# Reading a nanobody interface on a Bacteroidota peptidase

The target is a peptidase A2 domain-containing protein from Bacteroidota, and the sequence here may represent just one domain of it.

Target sequence: MAKIPVELIELEHHNYHLLVQGKFEDGEKGYWIIDTGASKTVFDKKLEQYYTLVEPASDEEYQSAGISEGMVETGVGELQAMAFGKLKIKAQKVALINLEHVNEIYRKYRDVRICGLLGSDLLKKYQCVIDYKYETISFSRPRK

Starting nanobody (VHH): EVQLVESGGGLVQAGGSLRLSCVASGITISDSLMAWYRQPPGNERDWVATIFNSALFYADSVKGRFTVSRDNAKNTLYLQMNSLEPEDTATYYCWDHDNDIWGQGTLVTVSS

Predicted structure:
């Protein structure tokens, strides 16, 4: 189990986002929006050095990865393993969306790079607990 | 073919409310990055609001007055506009970022 801080960010008008920092194998850092309302984890399509494009073999492959039909145009990638605190999450399939627009908006509030959005697939797999009182998120090894 | 069709625009007095709709066809907009833009008469198209899954973003000029939302069952993006001001007069467009598709727009006129 790894427990790490989240940053509770208030975009104007009580619009709150939770951010958590992850670290790639090359030591670079990226911020993730935690989104329990998202079914799939999304990664920035422009960060090509951290994933390999995946060509879907069938609609079944898309559904097993939890990719909606509307995300087919954006693609699927195999994101490399990365760390959240001391817990390393394994390489896994993610949806790819160009996040330039999101980062242009975010730059007004924080000097951070949003690299993705953590969805329910990853949050459930790693048995995450989001704690607003202590502003932490915990990750536990998957129970396979 | 992929289309976005806006509706709900019209003439409204200052202080009033309107709800704009953007119905998508040919694509599913659940889990997609969608936005509203507006183009005031004689001006450039300005960003209004963005929805990225559940994450919401608003331009400073509309914060606290406008709300973006999505109904996945109807494949429809909404913009609820409250406390309308004459400077909100514009043609409003919805944008599907992932497919880079724009609607044809719906005109909102706010009279004083």
């Amino acid at each position: 189990m790894a427990k790490i801080p989240v940053e509770l960010i208030e975009l104007e008008h009580h619009n709150y986002h939770l951010l958590v920092q992850g670290k790639f194998e090359d030591g670079e850092k990226g911020y993730w929006i935690i989104d329990t309302g998202a079914s799939k984890t999304v990664f920035d399509k422009k960060l090509e050095q951290y994933y390999t494009l995946v060509e879907p073999a069938s609609d079944e492959e898309y559904q097993s990865a939890g990719i909606s039909e509307g995300m087919v145009e954006t693609g699927v990638g195999e994101l490399q393993a990365m760390a959240f605190g001391k817990l390393k999450i394994k390489a896994q399939k993610v949806a790819l969306i160009n996040l330039e627009h999101v980062n242009e908006i975010y730059r007004k509030y924080r000097d951070v790079r949003i690299c993705g959005l953590l969805g329910s697939d990853l949050l459930k797999k790693y048995q995450c607990v989001i704690d607003y009182k202590y502003e932490t998120i915990s990750f536990s090894r998957p129970r396979k | 073919e992929v289309q976005l069709v806006e509706s709900g625009g019209g003439l409204v007095q200052a202080g009033g409310s309107l709800r704009l709709s953007c119905v998508a066809s040919g694509i599913t907009i659940s889990d997609s990055l969608m936005a509203w833009y507006r183009q005031p008469p004689g001006n450039e198209r300005d960003w209004v609001a963005t929805i990225f899954n559940s994450a919401l973003f608003y331009a400073d000029s509309v914060k606290g007055r406008f709300t973006v939302s999505r109904d996945n069952a109807k494949n429809t993006l909404y913009l609820q506009m409250n406390s309308l001001e004459p400077e909100d007069t514009a043609t409003y467009y919805c944008w599907d970022h992932d497919n880079d598709i724009w609607g044809q727009g719906t005109l909102v006129t706010v009279s004083s």

The site on the target combines nonpolar strand residues, including L11, V42 and L117, with a helical stretch carrying H101, V102, I105 and Y106. Loops contribute D35, A38 and N98. Numbering runs sequentially along each chain and follows no antibody scheme.

All structures and outcomes here are computed, so experiments might tell a different story. Each mutant is built on the running best and compared with it, beginning with the starting nanobody.

## CDR2 against the strands and helix

The first mutant swaps F to T at position 52 in CDR2 and N to R at position 99 in CDR3. Binder F52 rests against target V42, L99, V102 and L117, while binder N99 only grazes target E73. In the model, the pair seems to diminish affinity greatly. No reliable binding pose emerges. Losing the ring is a plausible cause, though the two swaps are not separated here.

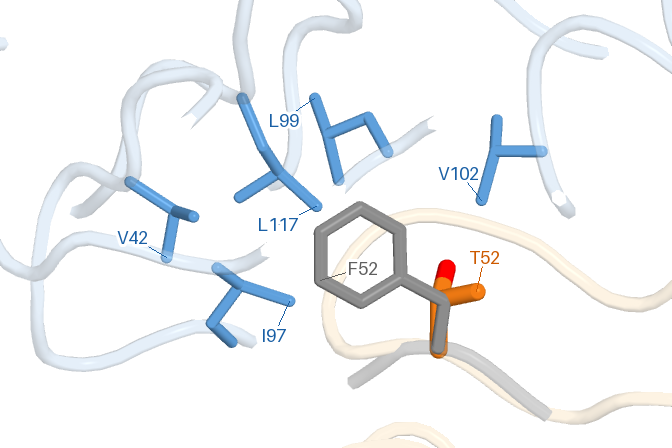
F to T at position 52, overlaid on the earlier pose, with the old side chain gray, the new one orange and target V42, I97, L99, V102 and L117 blue. Throughout, dashed lines are the polar contacts of just the one model drawn; the text counts only contacts that most of the models share.

The next swap is F to G at position 52 alone, removing the side chain from that same nonpolar patch. In predicted binding, this makes the binder far inferior to the running best. Again it cannot be placed with confidence. Glycine probably leaves the patch unfilled and may also loosen the loop.

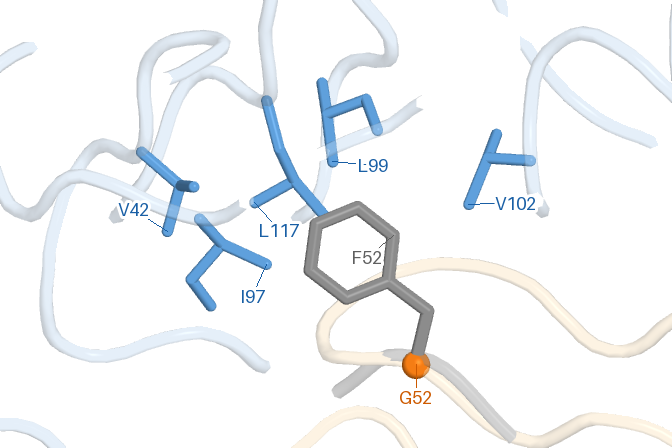
F to G at position 52, overlaid on the earlier pose beside target V42, L99, V102 and L117.

Another mutant combines S to T at position 54 with F to D at position 57, both in CDR2. Binder S54 hydrogen-bonds to target D35, and binder F57 nestles among target L11, H17, V102, I105 and Y106. Should the binder carry both swaps, its affinity is expected to fall sharply. The model finds no convincing pose. Burying a carboxylate among largely nonpolar neighbors is likely costly, although threonine may contribute too.

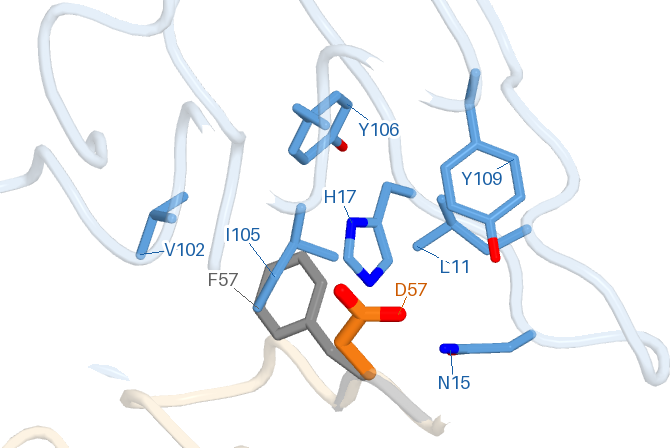
F to D at position 57, overlaid on the earlier pose near target L11, H17, V102, I105 and Y106.

## The polar edges and the patch between them

In CDR3, binder D98 lies against target T74 and I97, and the swap is D to E at position 98. Modelled engagement of the target intensifies. Binder E98 trades those contacts for a salt bridge with target K45, and binder L33 in CDR1 now meets target I97 and V102. The charge is unchanged, so the extra methylene probably gives the carboxylate the reach it needs. This mutant becomes the running best.

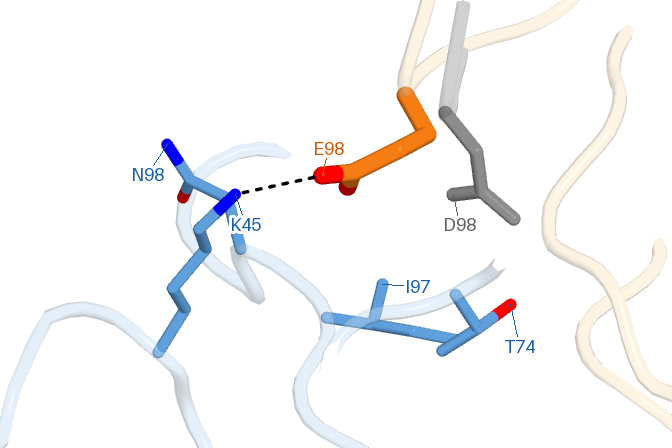
D to E at position 98, with target K45, T74, I97 and N98.

Next come I to R at position 27 in CDR1 and Y to N at position 58 in CDR2. Binder I27 brushes target V72, and binder Y58 leans on target E12. Together the swaps seem to diminish predicted affinity severely. Binder R27 only skims target G70 and E73, binder N58 stays against target E12 and adds a hydrogen bond, and binder L33 leaves target I97. These modest changes do not readily explain so large a drop.

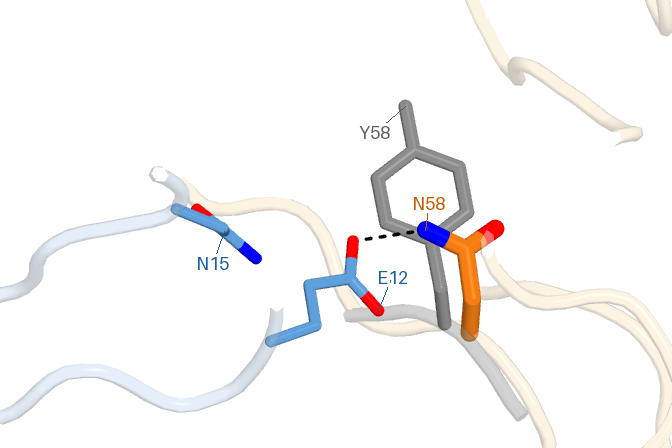
Y to N at position 58, with target E12 and N15.

Swapping F to Y at position 52 adds a hydroxyl to the ring that touches target V42, L99, V102 and L117. For binding, the prediction puts this mutant far below the running best. No dependable pose is found. The patch may lack both room for the hydroxyl and a partner to replace the water it must shed.

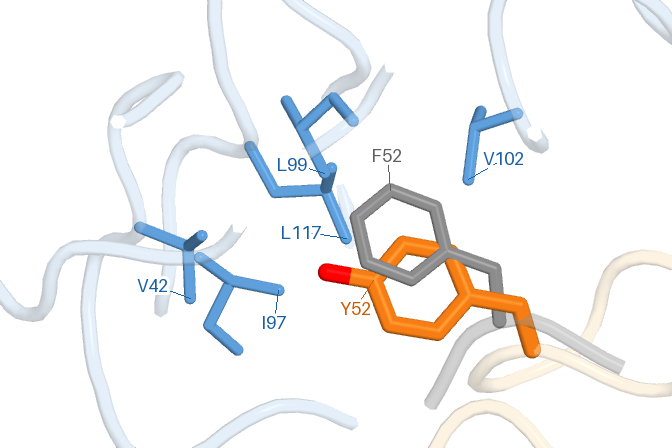
F to Y at position 52, overlaid on the earlier pose beside target V42, L99, V102 and L117.

Binder H97 in CDR3 sits against target N98 and hydrogen-bonds to its backbone. Should the binder carry H to Q at position 97, its affinity is predicted to hold roughly steady. Glutamine keeps both interactions, suggesting that an amide can stand in for the ring. Elsewhere, binder Y58 gains a backbone hydrogen bond with target E12, while binder L33 loses target I97 and V102. The swap is not carried forward.

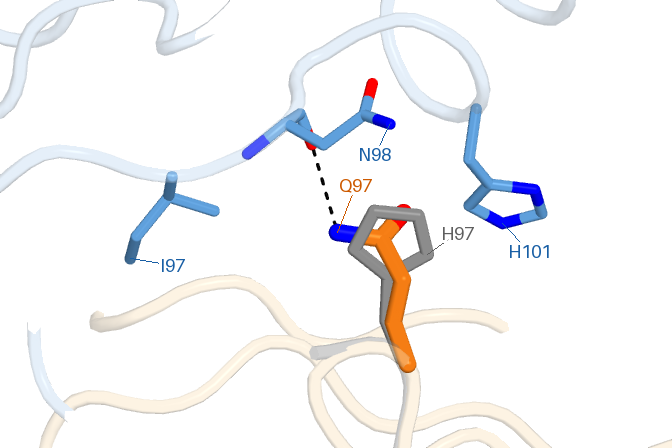
H to Q at position 97, with target I97, N98 and H101.

The following mutant pairs G to W at position 26 in CDR1 with E to I at position 98. Binder G26 lightly contacts target M71 and V72, and binder E98 holds the salt bridge to target K45. Computed engagement wanes markedly. Binder W26 finds no lasting partner, binder I98 rests on target T74, and binder L33 slips off target I97. Losing the charge pair is a likely cost, but replacing a flexible glycine could also strain CDR1.

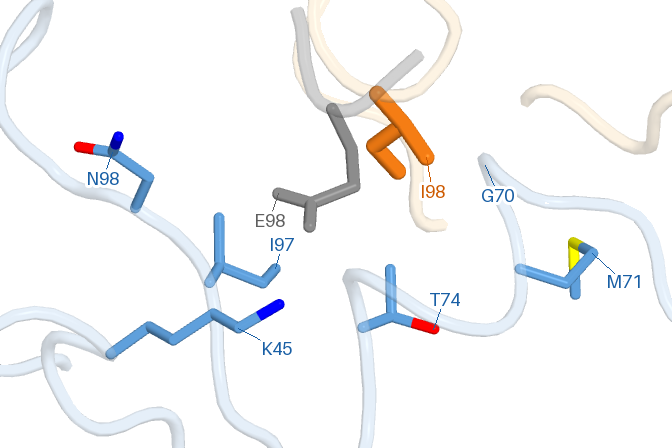
E to I at position 98, with target K45, T74, I97 and N98.

## Side chains and backbones across the CDRs

Now F to L at position 52 accompanies H to N at position 97. Binder F52 covers target V42, L99, V102 and L117, while binder H97 touches target N98 and bonds to its backbone. The combination seems to enhance affinity in the model. Binder L52 retains only target L117, and binder N97 keeps the backbone hydrogen bond. Binder D31, L33 and N53 lose their respective contacts with target S39, V102 and L117.

A sparser set of contacts does not explain the gain. Leucine preserves nonpolar bulk and asparagine preserves hydrogen bonding, perhaps with an easier fit, but neither can be credited alone. Both join E98 in the running best.

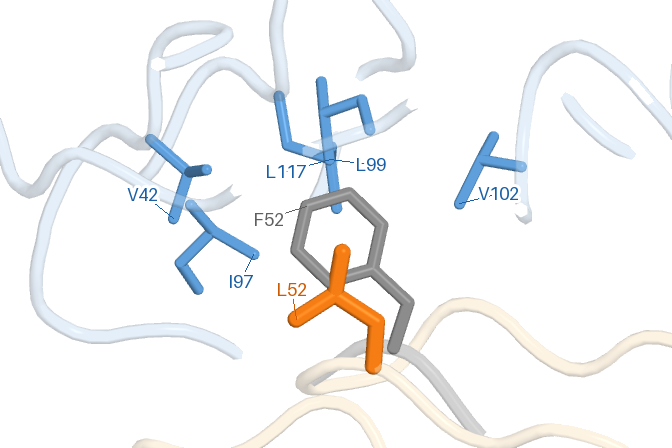
F to L at position 52, with target V42, I97, L99, V102 and L117.

The next pair is L to P at position 33 and L to M at position 56. Binder L33 now touches target I97 and H101, and binder L56 in CDR2 makes backbone hydrogen bonds with target N15 and H17. In terms of computed binding, the pair makes the binder far inferior to the running best. Binder M56 keeps those bonds, while binder P33 retains target I97 but loses H101. Binder E98 also gains contact with target I97 and a hydrogen bond to the backbone of target N98. Proline restricts the backbone and lacks an amide hydrogen, so it may distort the end of CDR1, though methionine could share the blame.

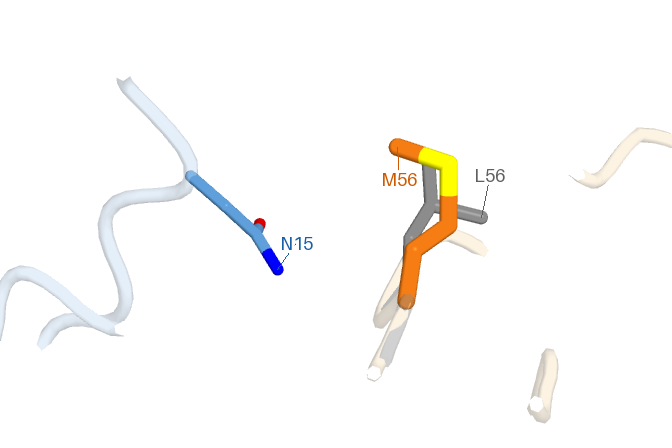
L to M at position 56, with target N15.

Within CDR3, N to I at position 97 comes with E to S at position 98. The old residues bond to the backbone of target N98 and pair with target K45, respectively. Should the binder carry these swaps, its predicted affinity will fall steeply. The pose shifts, leaving binder I97 against target H101 and binder S98 in faint contact with target D35 and A38. Binder L33 no longer rests on target H101, nor binder S54 on target G37. Removing these polar links together probably frees CDR3 to slide.

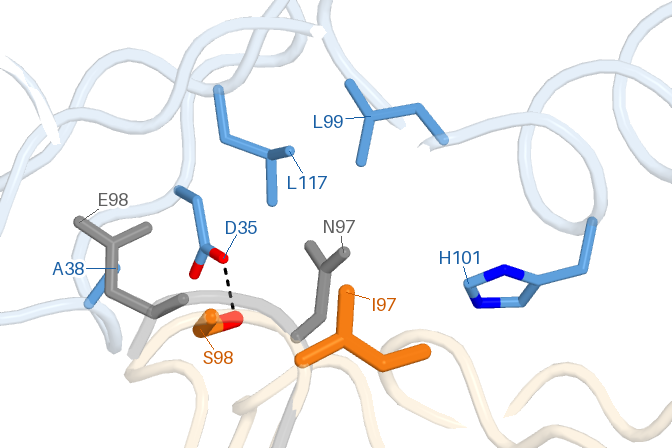
N to I at position 97 and E to S at position 98, with the old binder overlaid on the new pose near target D35, A38, L99, H101 and L117.

## CDR2 from the target loop to the helix

This mutant swaps S to R at position 54 and F to L at position 57. Binder S54 lies against target G37 and hydrogen-bonds to its backbone and to target D35. Binder F57 contacts target L11, H17, V102, I105 and Y106. Predicted engagement wanes dramatically. Binder R54 still touches target G37 but loses the hydrogen bonds, and binder L57 no longer reaches target H17 or V102. Weaker polar anchoring and looser packing may both matter.

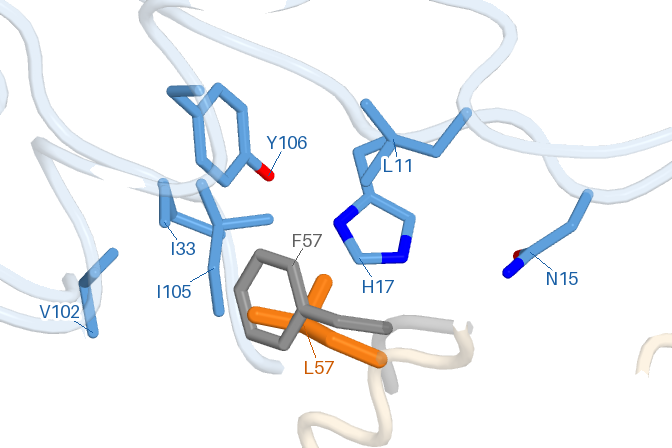
F to L at position 57, with target L11, H17, V102, I105 and Y106.

On its own, F to K at position 57 replaces the ring lodged between target L11, H17 and the helix. The swap seems to diminish modelled affinity drastically. No trustworthy pose remains. Taken with the aspartate mutant, this suggests that the pocket accepts charge of either sign poorly.

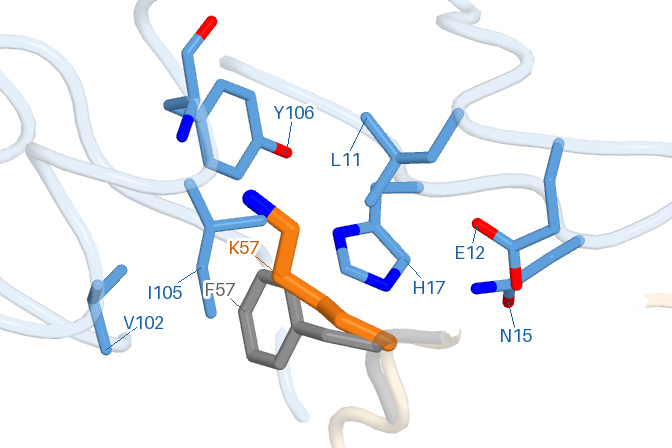
F to K at position 57, overlaid on the earlier pose near target L11, H17, V102, I105 and Y106.

Another mutant brings T to L at position 28 in CDR1 and N to K at position 53 in CDR2. Binder T28 has no consistent target partner, whereas binder N53 hydrogen-bonds to target D35 and touches target A38. For binding the target, the pair is predicted to make the binder superior to the running best. Binder L28 also lacks a steady partner, and binder L33 loses target I97. Binder K53 gives up the hydrogen bond but stretches across target A38, V42 and L117.

Lysine has a long hydrocarbon stem, which may cover surface that the former F52 ring touched. That makes it the likelier contributor, although no mutant isolates it. Both swaps enter the running best.

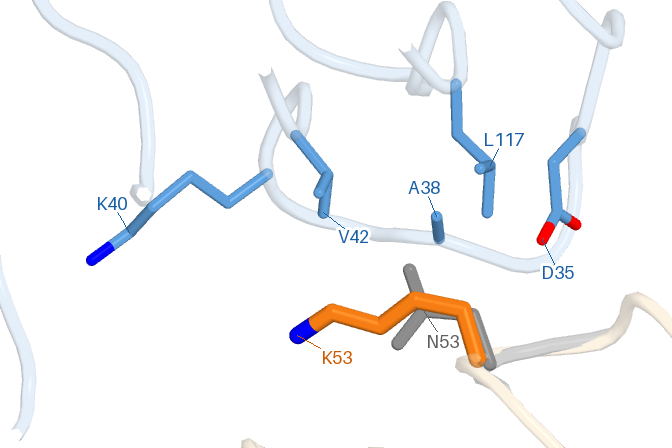
N to K at position 53, with target D35, A38, K40, V42 and L117.

Next, L to I at position 33 joins L to E at position 52. These binder leucines touch target H101 and L117, respectively. Should the binder carry both swaps, its affinity is expected to plunge. The model cannot settle on a pose. A carboxylate facing the nonpolar patch is the more obvious suspect, though the effect of isoleucine is unknown.

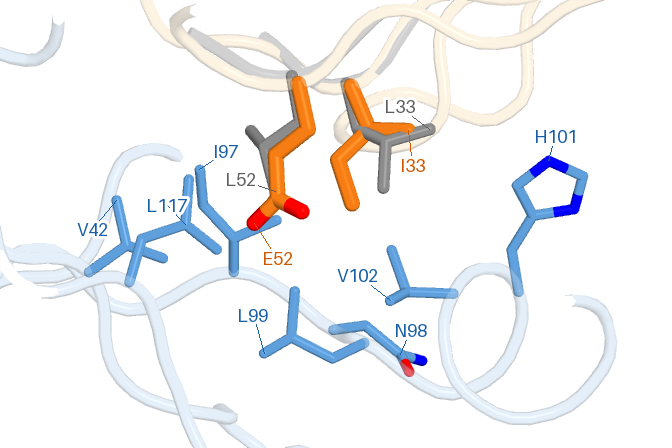
L to I at position 33 and L to E at position 52, overlaid on the earlier pose near target V42, L99, H101, V102 and L117.

A further mutant combines F to L at position 57 with N to F at position 99. Binder F57 occupies its pocket among target L11, H17, V102, I105 and Y106, while binder N99 has no stable contact. Computed engagement wanes, and the running best stands. Binder L57 loses target V102, and binder F99 meets target V72. Binder L28 and L33 pick up target M71 and I97, respectively. Binder K63 trades target H13 for a hydrogen bond to the backbone of target L11, and binder Y58 loses its backbone bond with target E12. Both mutants with L57 fare worse, suggesting that leucine underfills this pocket, although each carries another swap.

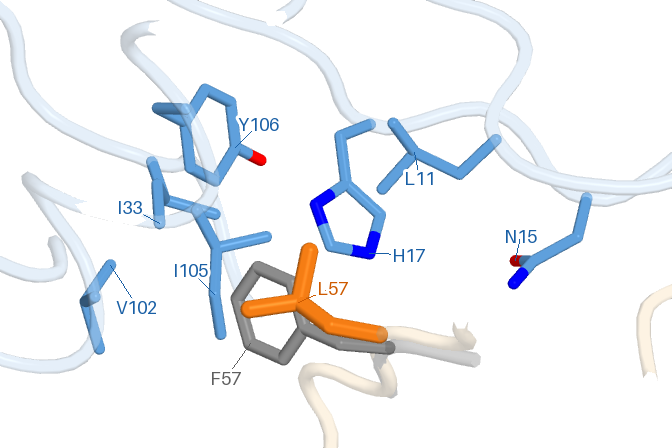
F to L at position 57, with target L11, N15, H17, I33, V102, I105 and Y106.

## The whole interface

The best design overall carries T to L at position 28, F to L at position 52, N to K at position 53, H to N at position 97 and D to E at position 98. It is predicted to bind far better than the starting nanobody, and its interface is modelled with confidence.

Final sequence: EVQLVESGGGLVQAGGSLRLSCVASGILISDSLMAWYRQPPGNERDWVATILKSALFYADSVKGRFTVSRDNAKNTLYLQMNSLEPEDTATYYCWDNENDIWGQGTLVTVSS

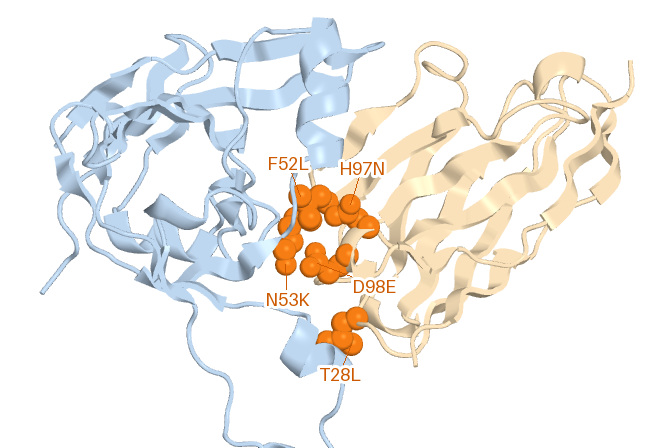
The final complex, with the target pale blue, the binder pale orange and the side chains that differ from the start shown as orange spheres.

The predictions favor a binder whose CDR2 covers the target's nonpolar surface. Position 57 does best with phenylalanine, and position 52 suits leucine or phenylalanine. A long side chain at 53 appears useful for reaching target V42 and L117, with a small serine at 54 against the target loop. Backbone hydrogen bonds from binder 54, 55, 56 and 58 secure this stretch, while binder L33, W47, T50 and W95 gather around target H101.

In CDR3, the predictions favor a hydrogen-bonding side chain at 97 for the backbone of target N98, and glutamate at 98 to reach target K45. They disfavor glycine or tyrosine at 52 and lysine at 57. With less certainty, because the swaps come in pairs, they also argue against threonine or glutamate at 52, aspartate or leucine at 57, proline at 33, arginine at 54, and removing the polar links of CDR3.